# Mutating a minibinder against a DUF2750 protein

A tryptophan on an exposed strand marks this site on a DUF2750 domain-containing protein from Pseudomonadota. A 64-residue minibinder lays its fourth strand along that edge, with its first helix and its tail against the neighboring surface.

Target sequence: MNNMKILNVQSLNQVKRLDYFIRKVTDCEVIWGSYGESGWLLLSDKNGRKIVPFWPEKEFVNEYNVTHQYEYFPKKMDLYYFLDKWINGLTKDKINIAVFPVMGKESIIITPLELKDLLENELEQYE

Starting binder: MRKIELLIGNTIYPAQVIDKDDEIEVRIKVGKPTEEEKELIFEAVDKLTEQGIMVVLSFNMYDD

All structures here are computed, and every verdict on binding reflects the quality of a predicted interface, untested by experiment. Each mutant is made from the parent, meaning the best design so far, and mutations always refer to the binder.

## 1. V55K

Q: V55, on the binder's fourth strand, makes a backbone hydrogen bond with target S44. What does V55K do?

A: It is predicted to weaken binding greatly, and the starting design remains the parent. No reliable complex emerges. Lysine could make the same backbone bond, so its length or charge is the likely problem.

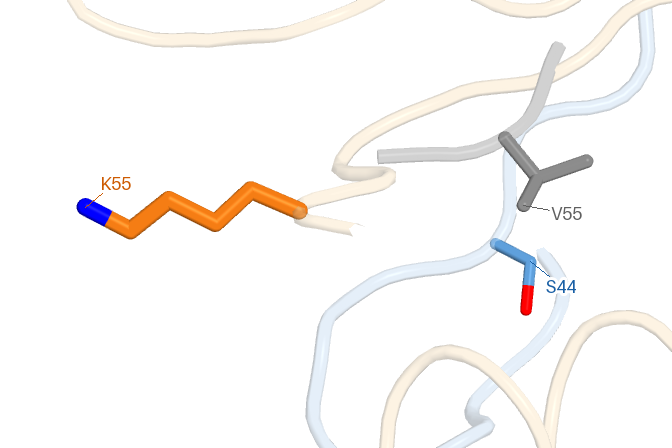
V55K laid onto the parent's pose by target S44, with the old side chain gray, the new one orange and target residues blue. Throughout, dashed lines are the polar contacts of just the one model drawn; the text goes by what most predictions agree on, which may be fewer bonds.

## 2. R27K/K29L

Q: On the third strand, binder R27 bonds to the backbone of target Q69 and rests on Y70. Binder K29 forms a salt bridge with target E37 and touches S38. How does R27K/K29L fare?

A: Predicted binding is about the same, so the parent stays. K27 lies against target Y72, while L29 only grazes E37 and S38. The salt bridge seems dispensable, although other shifts may offset its loss.

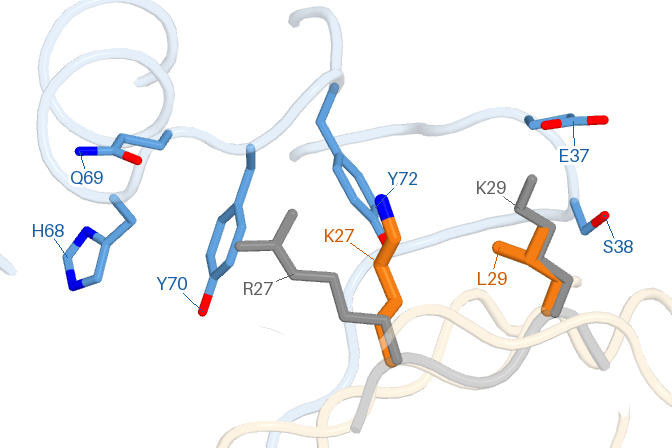
R27K/K29L with target E37, S38, Q69, Y70 and Y72.

## 3. E50K

Q: Binder E50, in the first helix, has no lasting contact with the target. What follows from reversing its charge with E50K?

A: The predicted effect is neutral, and the mutation is not kept. The lysine merely brushes target K46, probably too lightly for charge to matter.

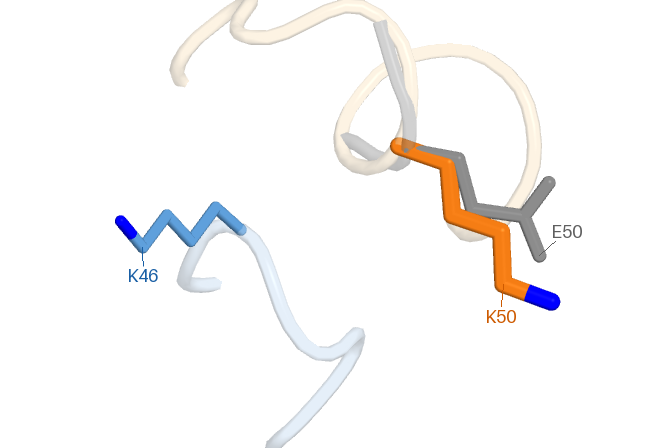
E50K beside target K46.

## 4. Y62L

Q: In the binder's tail, Y62 lies against target W86, G89, L90 and D93. It hydrogen-bonds to D93 and the G89 backbone, while its own backbone bonds to target Y81. What happens with Y62L?

A: Predicted binding is far weaker, with no dependable placement of the binder, and tyrosine stays. Leucine has neither the ring nor the hydroxyl, and either or both may be needed to hold the tail against this target helix.

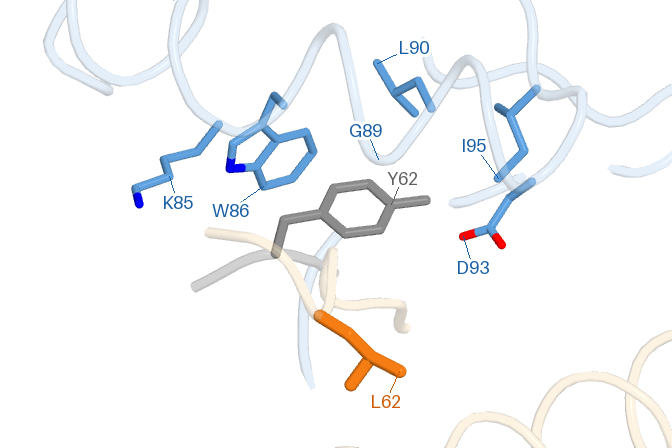
Y62L laid onto the parent's pose near target W86, G89, L90 and D93.

## 5. K20R

Q: Binder K20, on the second strand, just reaches target H68. Does K20R make a difference?

A: Predicted binding hardly changes, and the parent stands. Arginine also only skims H68, consistent with a conservative swap at the rim of the interface.

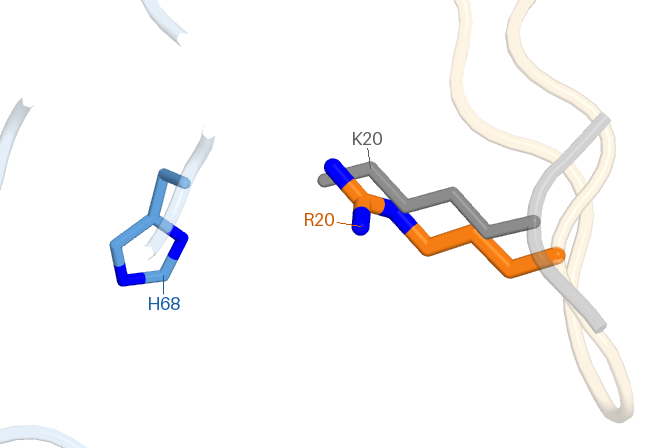
K20R beside target H68.

## 6. V30I/E50V

Q: Binder V30, in a loop, grazes target S38, and binder E50 has no stable partner. What is the effect of V30I/E50V?

A: Predicted binding stays roughly level, and neither mutation is kept. Neither new residue engages the target steadily. Contacts along the binder's fourth strand rearrange, with gains and losses that appear to cancel.

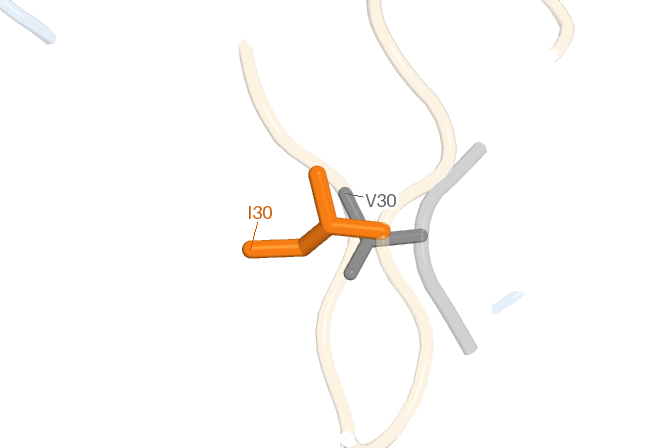
V30I, with no target residue near enough to draw.

## 7. S58E

Q: Binder S58, on the fourth strand, sits against target S38 and G39. What does S58E do?

A: It is predicted to strengthen binding, and this mutant becomes the parent. E58 contacts target G36, G39 and Y72, and hydrogen-bonds to the E37 and S38 backbones and the S38 and Y72 side chains. Glutamate probably reaches farther into this turn than serine, presenting a carboxylate well suited to backbone amides and hydroxyls.

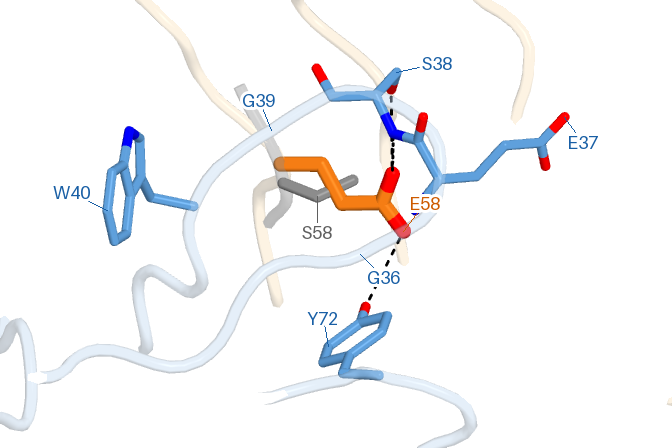
S58E with target G36, E37, S38, G39 and Y72.

## 8. E58Q/Y62F

Q: Binder E58 bonds to the target's E37–S38 turn and Y72, and binder Y62 to target G89 and D93. E58Q/Y62F removes a charge and a hydroxyl. What results?

A: The predicted effect is strongly negative, and the parent is retained. The model finds no convincing complex. Losing the tyrosine's side-chain hydrogen bonds is a plausible cause, as is losing the carboxylate, and this pair cannot separate them.

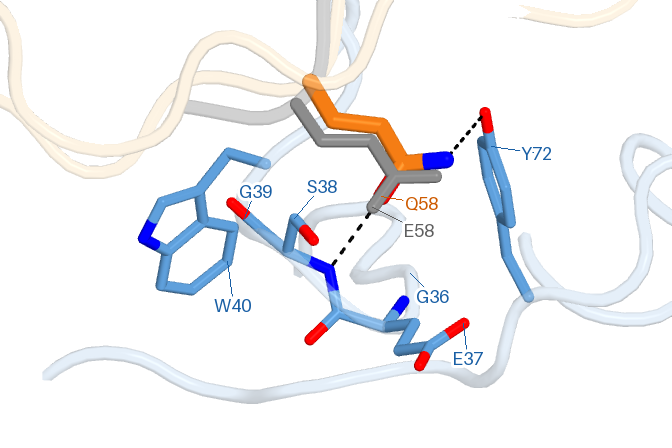
E58Q with target E37, S38, G39 and Y72.

## 9. E23R/M61E

Q: Binder E23, on the third strand, has no consistent contact, and M61 in the tail lightly touches target D93 and I95. How does E23R/M61E compare?

A: Predicted binding is much weaker, no trustworthy pose is found, and both mutations are dropped. A glutamate near acidic D93 and nonpolar I95 may be unfavorable, but the charge reversal at binder position 23 could also contribute.

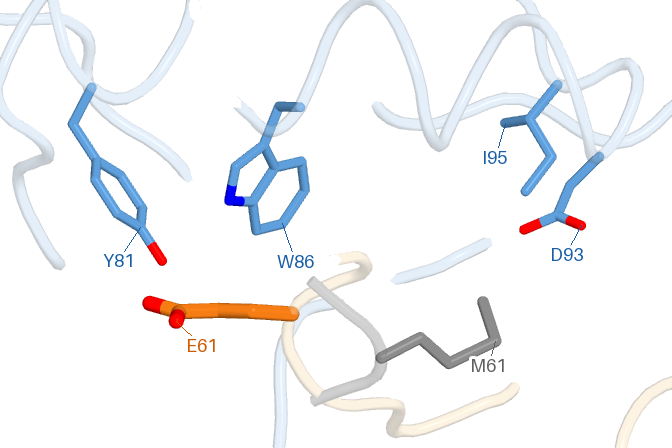
M61E laid onto the parent's pose near target Y81, W86, D93 and I95.

## 10. R27E

Q: Binder R27 now simply rests on target Y70. What comes of R27E?

A: There is little predicted change, so arginine stays for now. E27 touches and hydrogen-bonds to target Y72, and binder E25 bonds to Y70, but binder E58 loses its bond to Y72. The interface seems to trade contacts of similar worth.

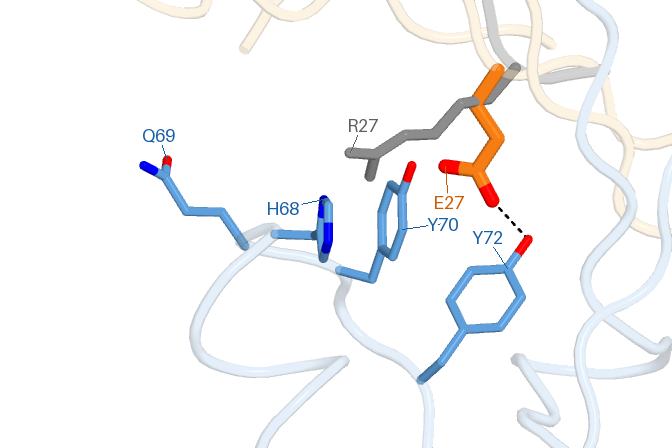
R27E with target H68, Q69, Y70 and Y72.

## 11. F59I

Q: Binder F59, on the fourth strand, pairs its backbone with target W40 and presses against W40, L42, V52 and W86. What does F59I do?

A: Predicted binding is far stronger, and F59I joins S58E in the parent. I59 keeps the backbone bond but packs only against target L42. Binder G31 gains a backbone bond with target S38, while binder F42 and V56 meet target L42 and Y70, respectively. A smaller, β-branched residue may favor the strand conformation and let the surrounding interface settle closer.

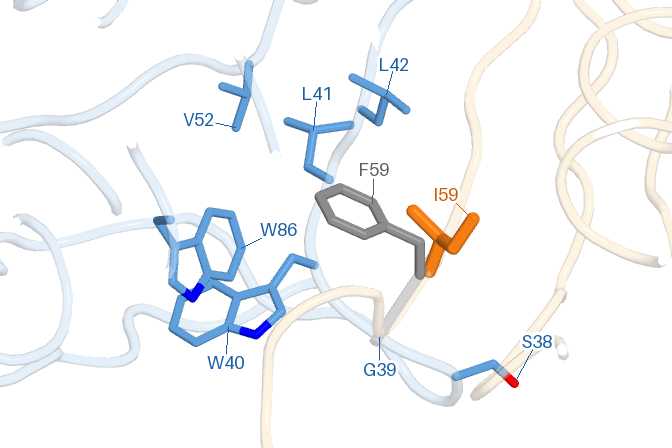
F59I with target W40, L42, V52 and W86.

## 12. E58W

Q: Binder E58 still hydrogen-bonds to target Y72 and the backbone of E37 and S38. What happens with E58W?

A: The mutation is predicted to weaken binding and is discarded. Tryptophan spreads over target S38, G39, W40 and L41 and bonds to Y72, but glutamate's bonds to the turn's backbone are gone. Broader packing apparently does not replace them.

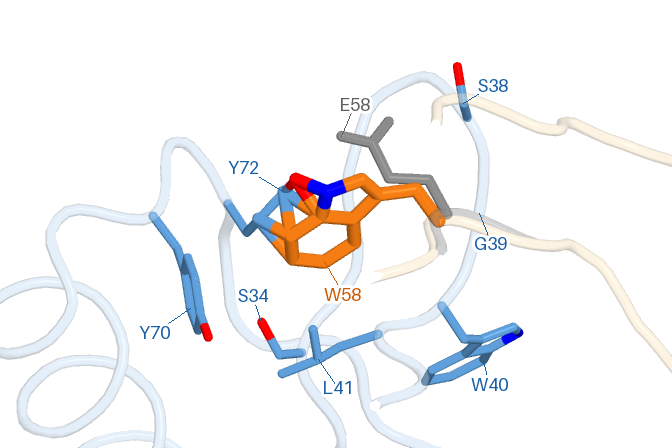
E58W with target S38, G39, W40, L41 and Y72.

## 13. T49E/E58Q

Q: Binder T49, in the first helix, lies against target S44, D45 and K46, while binder E58 holds the turn. How does T49E/E58Q fare?

A: Predicted binding is much weaker, leaving the parent in place. Q58 reproduces glutamate's contacts, and E49 bonds to target S44 but leaves D45 and K46. A salt bridge from binder E23 to target K46 also disappears. The cost could come from adding negative charge near target D45, removing it at binder position 58, or both.

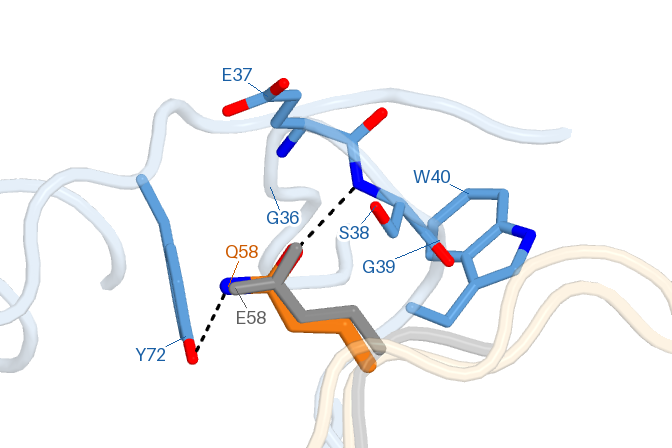
E58Q with target G36, E37, S38, G39 and Y72.

## 14. E35V/F42L

Q: In the first helix, binder E35 grazes target K92, and binder F42 contacts target L42, K50 and D93. What is the effect of E35V/F42L?

A: The predicted effect is negative, and neither mutation is carried forward. V35 finds no steady partner. The new leucine keeps target K50 and D93 but misses target L42. That lost nonpolar contact is a likely cause, though F42L is not tested alone.

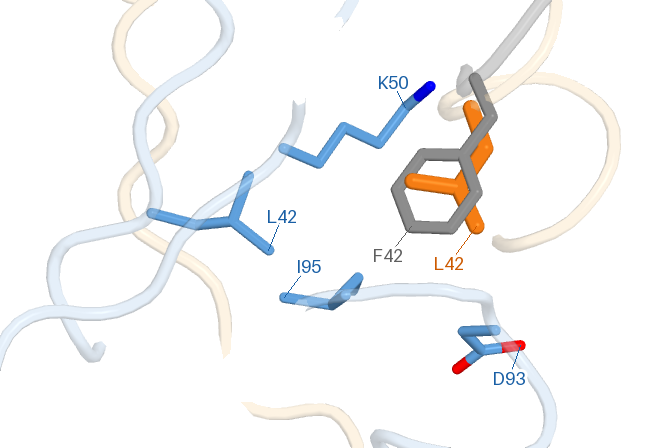
Binder F42L with target L42, K50, D93 and I95.

## 15. M54I

Q: Binder M54, on the fourth strand, makes glancing contact with target S44, D45 and K46. What does M54I change?

A: Predicted binding is essentially unchanged, and methionine stays. Isoleucine settles against K46, but leaning on a flexible lysine presumably adds little.

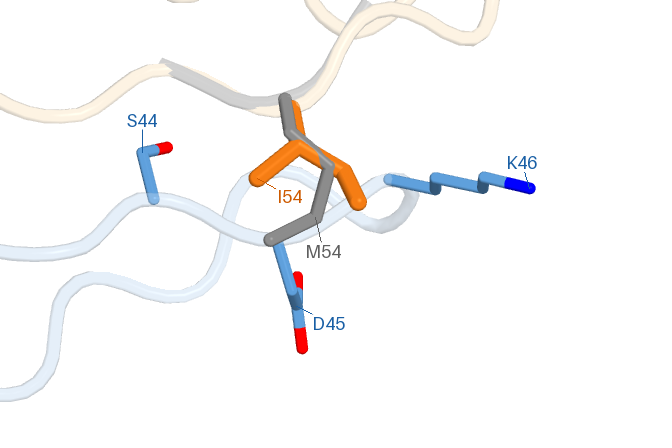
M54I with target S44, D45 and K46.

## 16. R27T/T49N

Q: Binder R27 rests on target Y70, and binder T49 touches target S44, D45 and K46 without hydrogen bonding. What follows from R27T/T49N?

A: The predicted effect is positive, and both mutations enter the parent. T27 scarcely reaches target Y72. N49 bonds to the target's S44 side chain and the S44 and D45 backbones, and also touches K46 and G48. Its short, neutral amide looks like the source of the gain, although neither mutation is isolated.

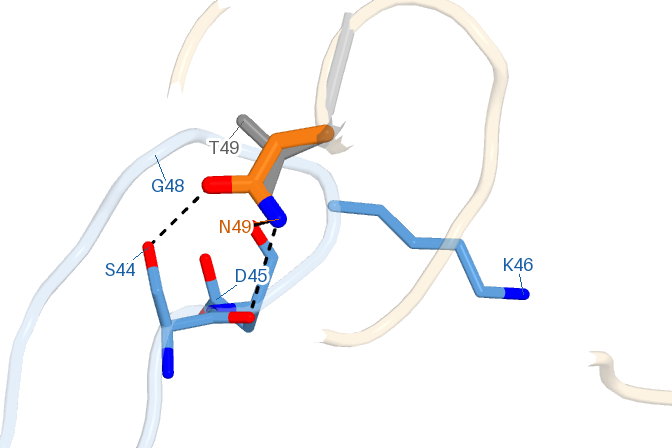
T49N with target S44, D45, K46 and G48.

## 17. N49W/V55Q

Q: Binder N49 hydrogen-bonds to target S44 and D45, and binder V55 pairs its backbone with S44. How does N49W/V55Q compare?

A: It is predicted to weaken binding sharply, with no credible bound arrangement, and the parent stays. Tryptophan may be too bulky here and lacks asparagine's amide. Glutamine, like lysine in mutant 1, puts a longer polar side chain at position 55. Either could be responsible.

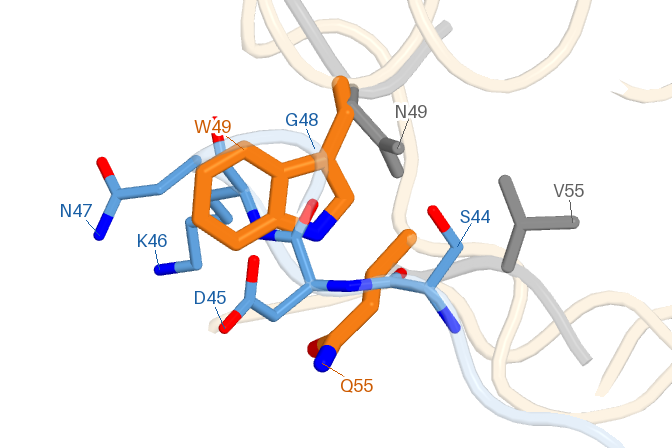
N49W/V55Q laid onto the parent's pose near target S44, D45, K46 and G48.

## What the predictions favor

The best design overall is mutant 16, which carries R27T/T49N/S58E/F59I. Its modelled interface is confident, and its predicted binding is far stronger than that of the starting design.

Final binder: MRKIELLIGNTIYPAQVIDKDDEIEVTIKVGKPTEEEKELIFEAVDKLNEQGIMVVLEINMYDD

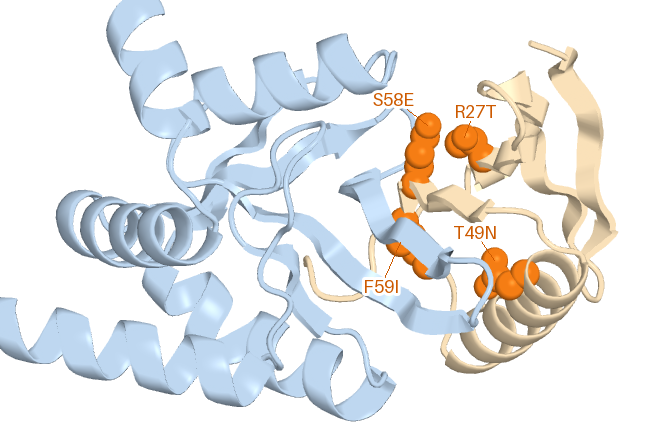
The final complex, with the target pale blue, the binder pale orange and side chains that differ from the start as orange spheres.

The predictions favor a binder strand whose positions 55, 57 and 59 pair with the backbone of target S44, L42 and W40. Compact nonpolar side chains suit it, particularly valine at 55 and isoleucine rather than phenylalanine at 59.

Polar side chains flank this pairing. Glutamate is preferred at binder position 58, where it reaches the target's E37–S38 turn and Y72, and asparagine appears to suit position 49, beside target S44 and D45. The models also favor keeping binder Y62 against target W86, G89, L90 and D93, and probably binder F42 near target K50 and D93.

The mutations to avoid, according to the predictions, are lysine at binder position 55, tryptophan at 58 and leucine at 62. Acidic or bulky residues at 49, glutamine at 55 or 58, glutamate at 61, phenylalanine at 62 and arginine at 23 are suspect, but only on the evidence of double mutants. Binder positions 20, 27, 29, 30, 50 and 54 tolerate the substitutions tried and appear to leave the most freedom.